Fitting a nanobody to an anti-sigma factor antagonist

How does a binder grip a surface where greasy side chains, charged groups and bare backbone lie side by side? That is the problem posed by this site on the anti-sigma factor antagonist of Xylanibacillus composti. Its helices offer leucine and isoleucine alongside lysine and arginine, and its loops offer polar groups that need partners if they are buried. The structures here are predictions, and every effect on binding is a computed judgment of the interface, with nothing measured.

The target sequence is: MKQVKFQVRTEETEQKITIVAEGELDLSTAPKLTEVIGQSVGRTDKLLEMDLGALQYIDSTGLGVMISMLKERDRLNAGVAISNIPPKIKRLFDITGVSRFLGGSRQ

The starting nanobody is: QVQLVETGGGLVQAGGSLRLSCAASGNISSIEVMGWFRQAPGKQRELVAAILRNGVTNYADSVKGRFTISRDNTKGSVYLQMNSLKPEDTAVYYCAAVPLSSLDDDIPYWGRGTQVTVSS

Predicted structure:
């Protein structure tokens, strides 16, 4: 039995849907995340949150999936956040401009 | 490590166009993100456009539809085509690169910048 090195799950409350991503996000694993995002991205009644606390690796394929999610939520005027960003990945998000889409609350 | 050299800046009339180029040298095979930032006098450096190795792009709202970023992964080059230039685009434009394997506090790598001046 093969073990999936990347895992993704969703958790839902009255206020938000949280996608929890674990492991390595790359070309081989990005389709799984894309599928899970596709099930949630249109739910404009709730905040969509992606939790990266257990993410160990990301490349341009994975980053592209996340940017696409952020852009789609922005197009829909729907709340979106990315939480628990590992410090090393945070620098990548800052240079790409992704950080400007991040936020769990309106201020 | 990685060195970045910008070219293509200059003086241009409002409504005109410029094409900026940035060449990376050194360990370029690991560069995941390249982009352009700008800094006008008295303002903070701001993102203009970024492009990932796989071609995914992001633009500042102020330049969307007027500027186009592209890259050549083989050469380690990134380009910024700037059309319909406005005086507000006047700034020093900096190239930046982020290698995936070097995600520490000293990242990104920055070029020295090239001046773009748009006159009315």
């Amino acid at each position: 039995m093969k073990q999936v090195k990347f895992q993704v799950r969703t958790e839902e409350t009255e206020q938000k849907i949280t996608i929890v991503a674990e492991g390595e996000l790359d070309l081989s694993t990005a389709p799984k995340l894309t599928e899970v995002i596709g099930q949630s991205v249109g739910r404009t009644d709730k905040l969509l949150e992606m939790d990266l606390g257990a993410l160990q690796y990301i490349d341009s394929t994975g980053l592209g999936v996340m940017i696409s999610m952020l852009k789609e939520r922005d197009r829909l005027n729907a709340g979106v956040a990315i939480s628990n960003i590992p410090p090393k990945i945070k620098r990548l998000f800052d240079i790409t401009g992704v950080s400007r889409f991040l936020g769990g609350s309106r201020q | 490590q990685v060195q970045l050299v910008e070219t293509g800046g200059g003086l241009v009339q409002a409504g005109g166009s410029l094409r900026l180029s940035c060449a990376a040298s050194g360990n370029i095979s690991s560069i995941e993100v390249m982009g352009w930032f700008r800094q006008a006098p008295g303002k903070q450096r701001e993102l203009v456009a970024a492009i990932l190795r796989n071609g995914v792009t992001n633009y500042a709202d102020s330049v969307k539809g007027r500027f186009t970023i592209s890259r050549d992964n083989t050469k380690g080059s990134v380009y910024l085509q700037m059309n319909s230039l406005k005086p507000e685009d006047t700034a020093v434009y900096y190239c930046a690169a982020v290698p995936l394997s070097s995600l520490d506090d000293d990242i990104p790598y920055w070029g020295r910048g090239t001046q773009v001046t748009v006159s009315s």

Numbering is sequential along each chain, without an antibody scheme. At the outset, the binder's Val33, Phe37, Val98 and Pro108 gather around the target's Ile95, while its CDR2 lies against the target helix running from Ser60 to Lys71. Mutations are always in the binder, and each design is made from and compared with the best so far, which we call the working design.

We begin in CDR2 with R53S+N54D. Arg53 grazes the target's Ser60, and Asn54 hydrogen-bonds to that serine's backbone. The modelled interface deteriorates, and no reliable pose emerges. Aspartate cannot donate a hydrogen bond as asparagine does, which may matter, but the mutations are not separated.

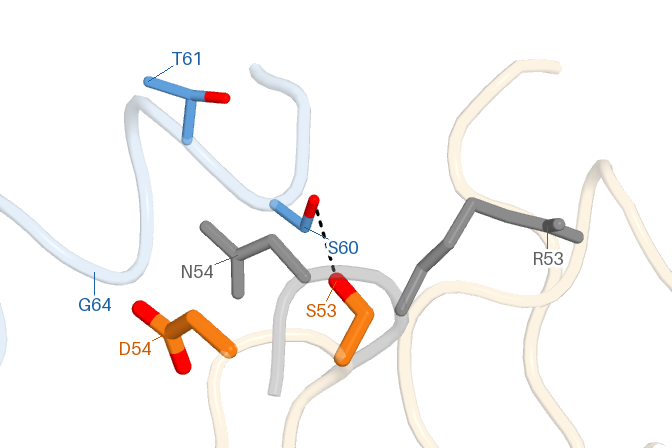
R53S+N54D near target Ser60, Thr61 and Gly64, with old side chains gray, new ones orange and target residues blue. These views use one predicted model apiece and draw its polar contacts as dashes; the description keeps to bonds found in a majority of the models.

S101G+I107A changes CDR3, where Ser101 has no steady contact and the backbone of Ile107 bonds to the target's Arg91. Here the modelled interface improves, and this becomes the working design. The pose shifts, position 107 lets go, and Gly101 forms a backbone-to-backbone hydrogen bond with the target's Ile58. Glycine may let the loop approach more closely, though either mutation could be responsible.

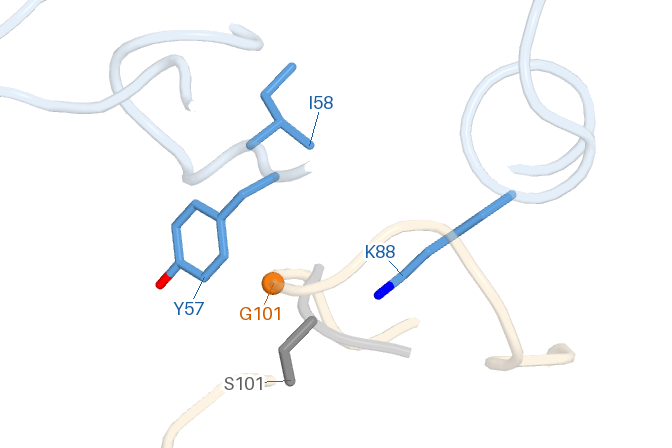
S101G beside target Tyr57, Ile58 and Lys88, with the old binder laid onto the new pose.

Next comes S102F+D106E. Ser102 bonds through its backbone to the target's Lys88, while Asp106 has no lasting partner. The modelled interface deteriorates. With no dependable pose, we cannot tell which mutation does the damage.

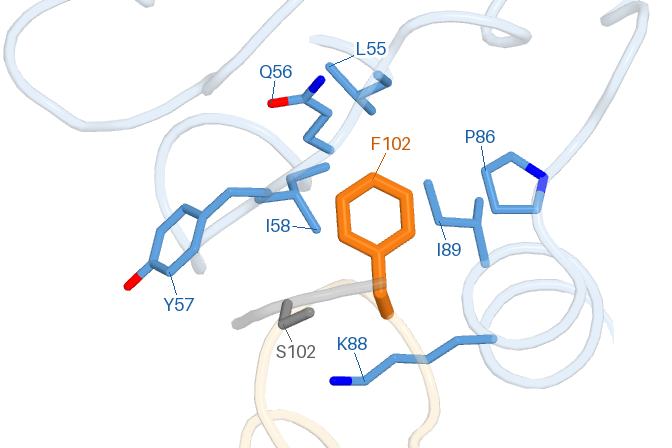
S102F, laid onto the earlier pose, near target Tyr57, Ile58 and Lys88.

V98A shortens a CDR3 side chain that rests on the target's Leu92. The modelled interface deteriorates sharply, leaving no convincing pose. Alanine is probably too short to cover this hydrophobic patch.

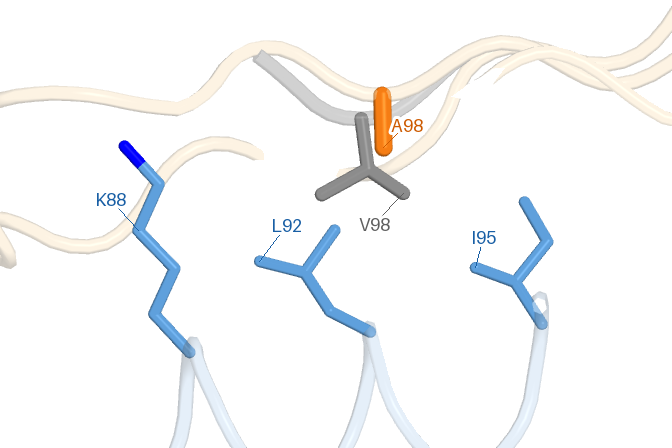
V98A facing target Lys88, Leu92 and Ile95.

L103V alters a leucine nestled among the target's Leu55, Gln56, Tyr57, Ile58, Pro86 and Ile89, its backbone bonded to that of Gln56. The result is a poorer modelled interface. Valine keeps the bond but loses Leu55, Tyr57 and Ile58, suggesting that this pocket needs leucine's reach.

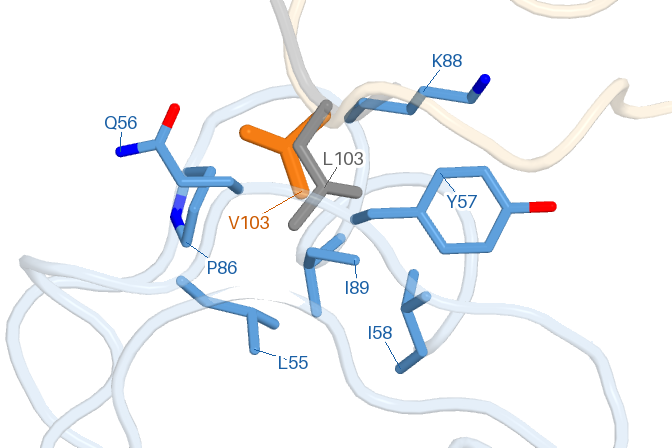
L103V among target Leu55, Gln56, Tyr57, Ile58, Pro86 and Ile89.

In V33Y+D106T, the CDR1 valine sits against the target's Leu92 and Thr96, and Asp106 has no steady contact. A steep deterioration of the modelled interface follows, with no settled pose. Tyrosine may be too bulky here, although the threonine could contribute.

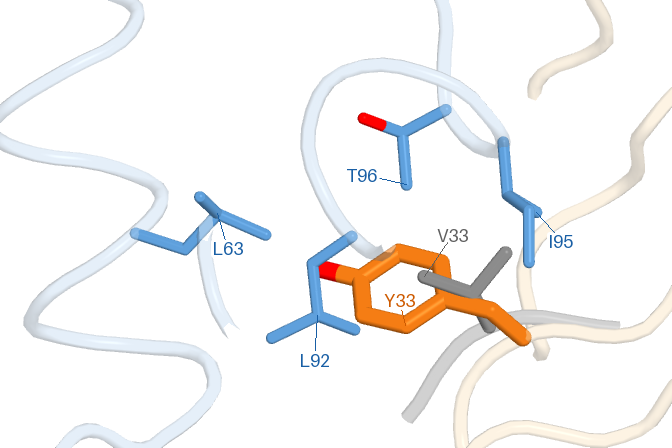
V33Y near target Leu92, Ile95 and Thr96.

S102Y+L103A replaces both the serine bonded to the target's Lys88 and the leucine in the pocket. The modelled interface deteriorates. In a shifted pose, Ala103 loses its hold, and Tyr102 lies against the target's Tyr57, Ile58, Lys88, Ile89 and Leu92. The ring seems to take over part of the vacated space without making up for the leucine.

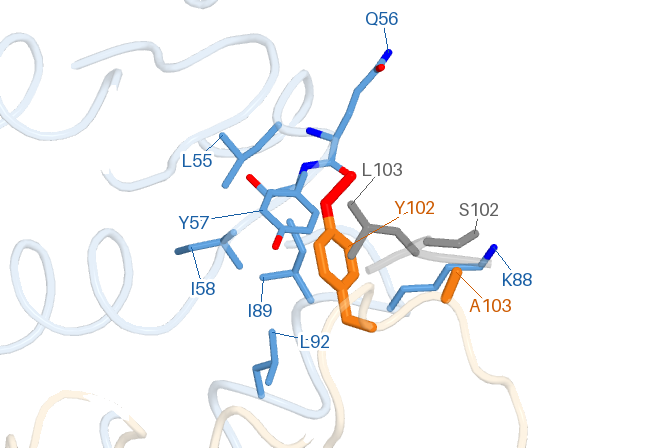
S102Y+L103A near target Tyr57, Ile58 and Ile89, with the old binder laid onto the new pose.

Now consider A50Y+G101W. Ala50, in CDR2, touches the target's Ile95, and Gly101 pairs with the backbone of its Ile58. The modelled interface deteriorates badly, and the binder has no trustworthy placement. Either large ring could crowd a close approach.

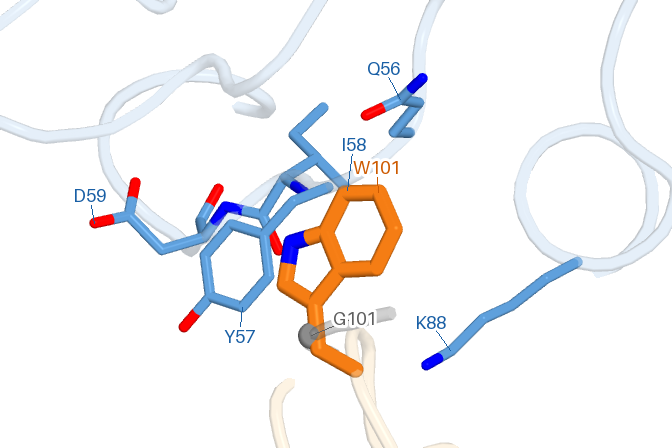
G101W, laid onto the earlier pose, near target Tyr57, Ile58 and Asp59.

E32Y+P99L changes a CDR1 glutamate lying against the target's Leu63 and a CDR3 proline whose backbone bonds to its Lys88. Again the modelled interface deteriorates greatly. No reliable pose remains, so contacts cannot explain the loss.

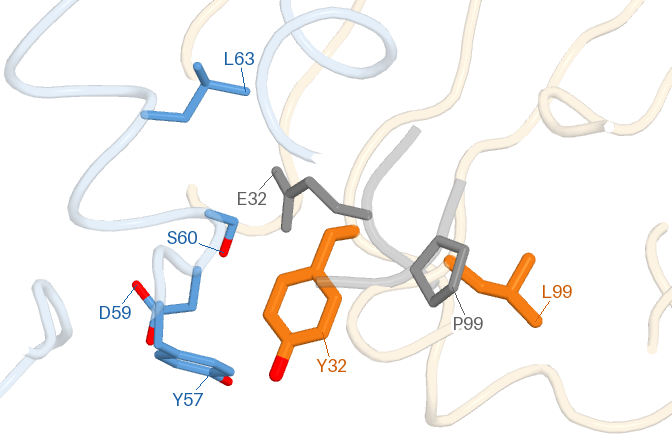
E32Y+P99L near target Tyr57, Asp59, Ser60 and Leu63.

S102Y alone revisits the serine whose backbone bonds to the target's Lys88. The modelled interface improves greatly, giving us a new working design. Tyr102 keeps that bond, packs against the target's Glu24 and Tyr57, and hydrogen-bonds to Glu24. With Leu103 still in the pocket, the ring apparently adds a surface of its own while its hydroxyl finds a carboxylate. The phenylalanine tried earlier lacks that hydroxyl, but it came with another mutation.

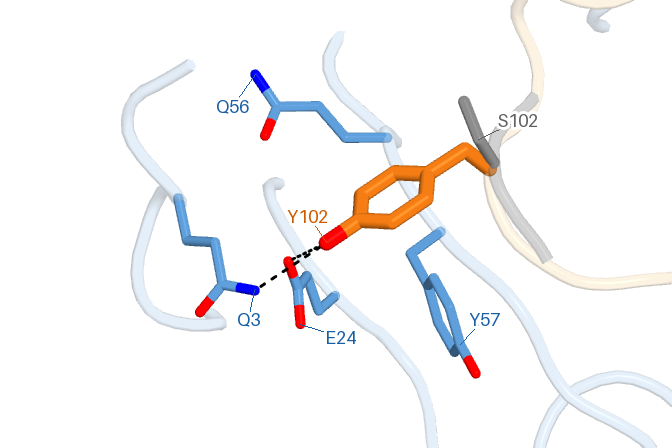
S102Y beside target Glu24, Gln56 and Tyr57.

With R53L+V98M, we change the arginine skimming the target's Ser60 and the valine now touching its Lys88 and Leu92. The modelled interface deteriorates markedly. Leu53 has no steady contact, yet Met98 spreads over the target's Lys88, Arg91, Leu92 and Ile95. Those contacts do not account for the result.

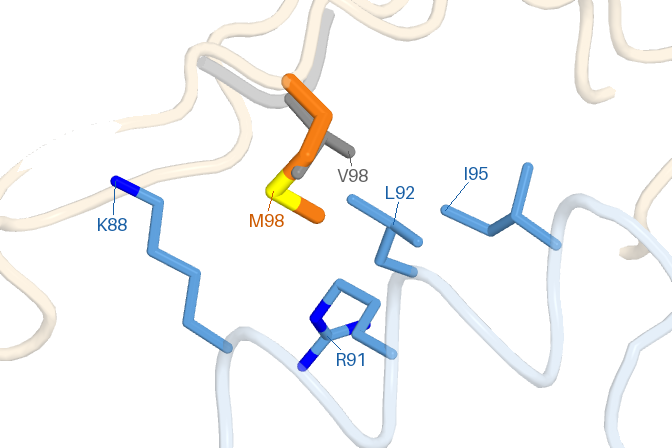
V98M against target Lys88, Arg91, Leu92 and Ile95.

D106T, on its own, replaces an aspartate that now brushes the target's Arg91. The modelled interface deteriorates. Threonine finds no steady partner, and the binder's Val98 loses touch with the target's Lys88. A negative charge may be useful near these basic residues even without a firm salt bridge.

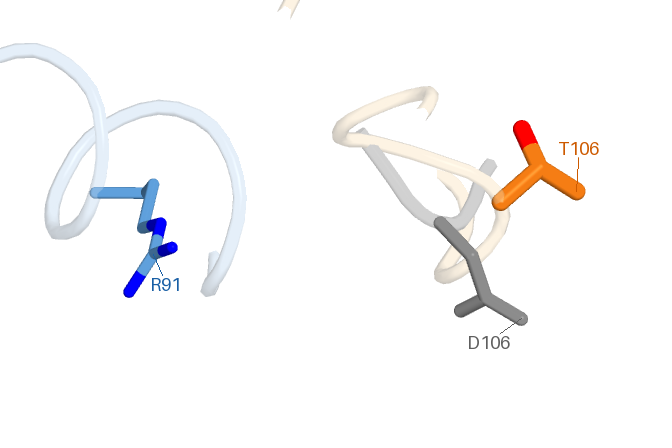
D106T near target Arg91.

P99V+Y102W+D105G+A107I reworks much of CDR3. All the old residues touch the target's Lys88, Asp105 through a salt bridge; Tyr102 also holds the target's Glu24 and Tyr57, and Ala107 bonds to its Arg91. The modelled interface deteriorates severely, with no credible pose. Losing the hydroxyl and the salt bridge may hurt, but neither loss is isolated.

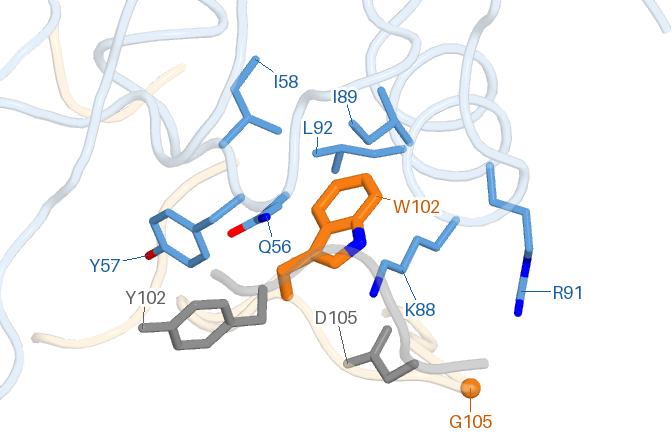
Y102W and D105G near target Tyr57, Lys88 and Arg91.

In L100Y+L103M+D105E+A107V, Leu100 starts against the target's Ile58, Asp59, Ser60 and Leu63, Leu103 in its pocket, and Asp105 and Ala107 against the target's Lys88. The modelled interface is much worse. The pose moves, Tyr100 meets the target's Tyr57, and the other new residues only skim Lys88 or Arg91. Emptying the pocket is one plausible cause.

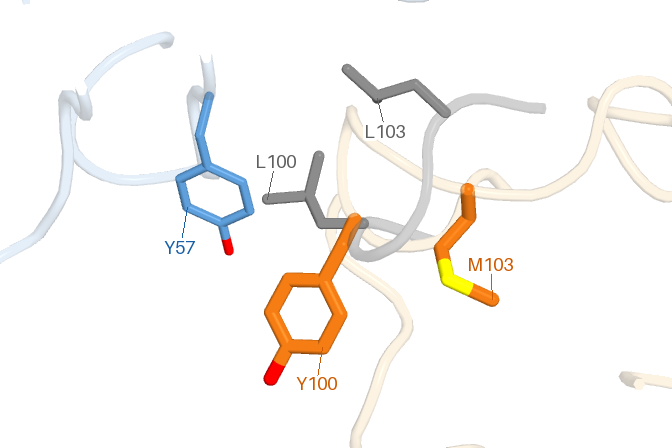
L100Y and L103M near target Tyr57, with the old binder laid onto the new pose.

G101Y adds a side chain where the binder's backbone pairs with the target's Ile58. This brings a large deterioration in the modelled interface. The pose shifts, the bond disappears, and the tyrosine merely grazes the target's Tyr57. Backbone pairing here probably leaves no room for a ring.

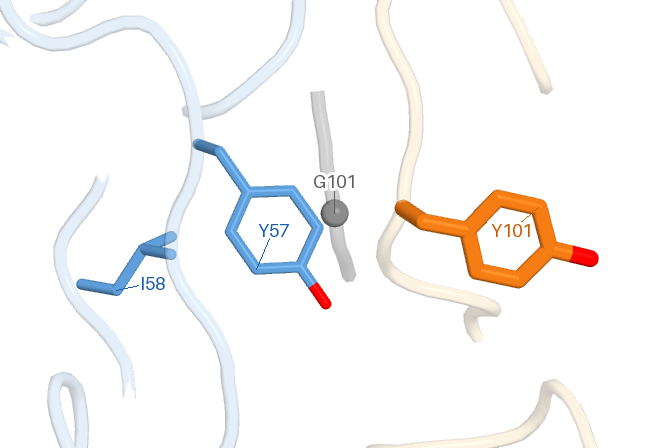
G101Y beside target Tyr57 and Ile58.

R53L+V98M+P99R+L100T combines an earlier pair with further CDR3 mutations. On the target, Arg53 skims Ser60, Val98 touches Lys88 and Leu92, Pro99 bonds to Lys88, and Leu100 covers Ile58, Asp59, Ser60 and Leu63. The modelled interface improves, and we carry this forward as the working design. Met98 again spans the target's Lys88, Arg91, Leu92 and Ile95, Thr100 rests on its Asp59, and Leu53 and Arg99 make only glancing contact. The binder's Glu32 regains a bond to the target's Ser60 backbone, though it sits near the like-charged Asp59. Since R53L+V98M fared badly alone, P99R, L100T or both appear to make the difference, perhaps by letting the loop settle around methionine.

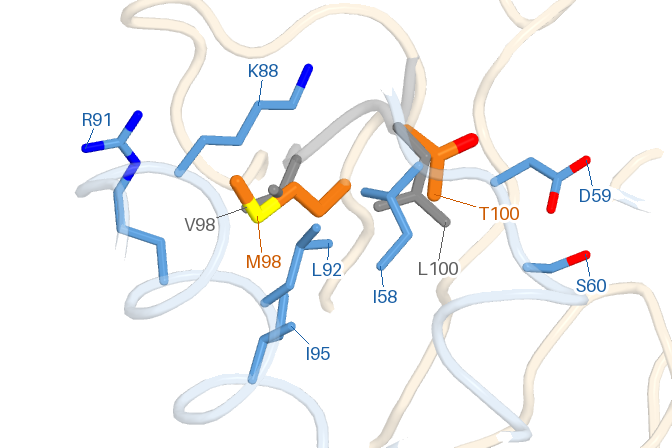
V98M and L100T near target Asp59, Lys88, Arg91, Leu92 and Ile95.

M98L+R99E+L103A+D105S changes the broadly packed methionine, the pocket leucine, and residues that brush the target's Lys88 and Leu92 (Arg99) or Arg91 (Asp105). The modelled interface deteriorates heavily, and no reliable pose is found. This fits earlier losses on shortening Leu103, though the other mutations may share the blame.

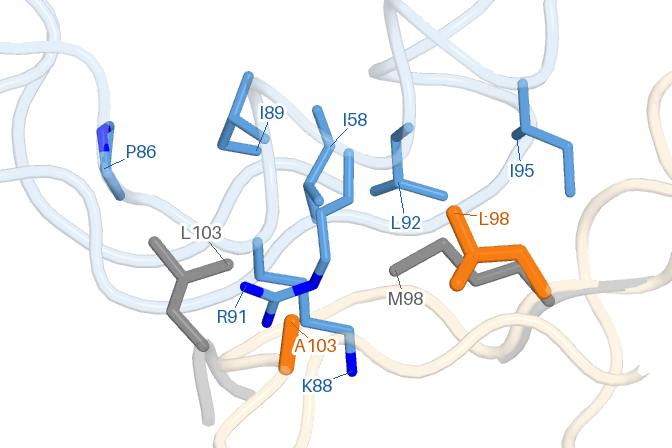
M98L and L103A, laid onto the earlier pose, near target Ile58, Pro86, Ile89 and Leu92.

The best design overall therefore carries R53L+V98M+P99R+L100T+S101G+S102Y+I107A. Its predicted interface is confident and far better than that of the start.

Its sequence is: QVQLVETGGGLVQAGGSLRLSCAASGNISSIEVMGWFRQAPGKQRELVAAILLNGVTNYADSVKGRFTISRDNTKGSVYLQMNSLKPEDTAVYYCAAMRTGYLDDDAPYWGRGTQVTVSS

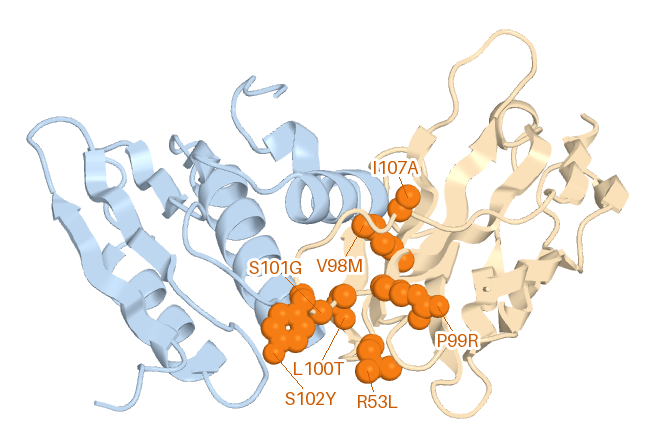
The final complex, with the target pale blue, the binder pale orange and side chains that differ from the start as orange spheres.

What does this target want? The predictions favor a CDR3 that lies close along the target's loop from Leu55 to Asp59: glycine at binder position 101 for backbone pairing, tyrosine at 102 to meet the target's Glu24 and Tyr57, and leucine at 103 to fill the pocket by its Pro86 and Ile89. Binder position 98 needs a hydrophobic side chain that reaches the target's Leu92, either valine or methionine, the latter favored only alongside Arg99 and Thr100. Acidic residues suit the target's Lys88 and Arg91, with the binder's Asp104 forming a salt bridge to Lys88 in the final model and its Asp106 worth keeping. The binder's Phe37 and Pro108 cover the target's Ile95, while its CDR2 holds the helix from Ser60 to Lys71.

The predictions argue against shrinking binder positions 98 or 103 and against a ring at 101. Rings at 32, 33 and 50 are also suspect, though each was tried only in combination.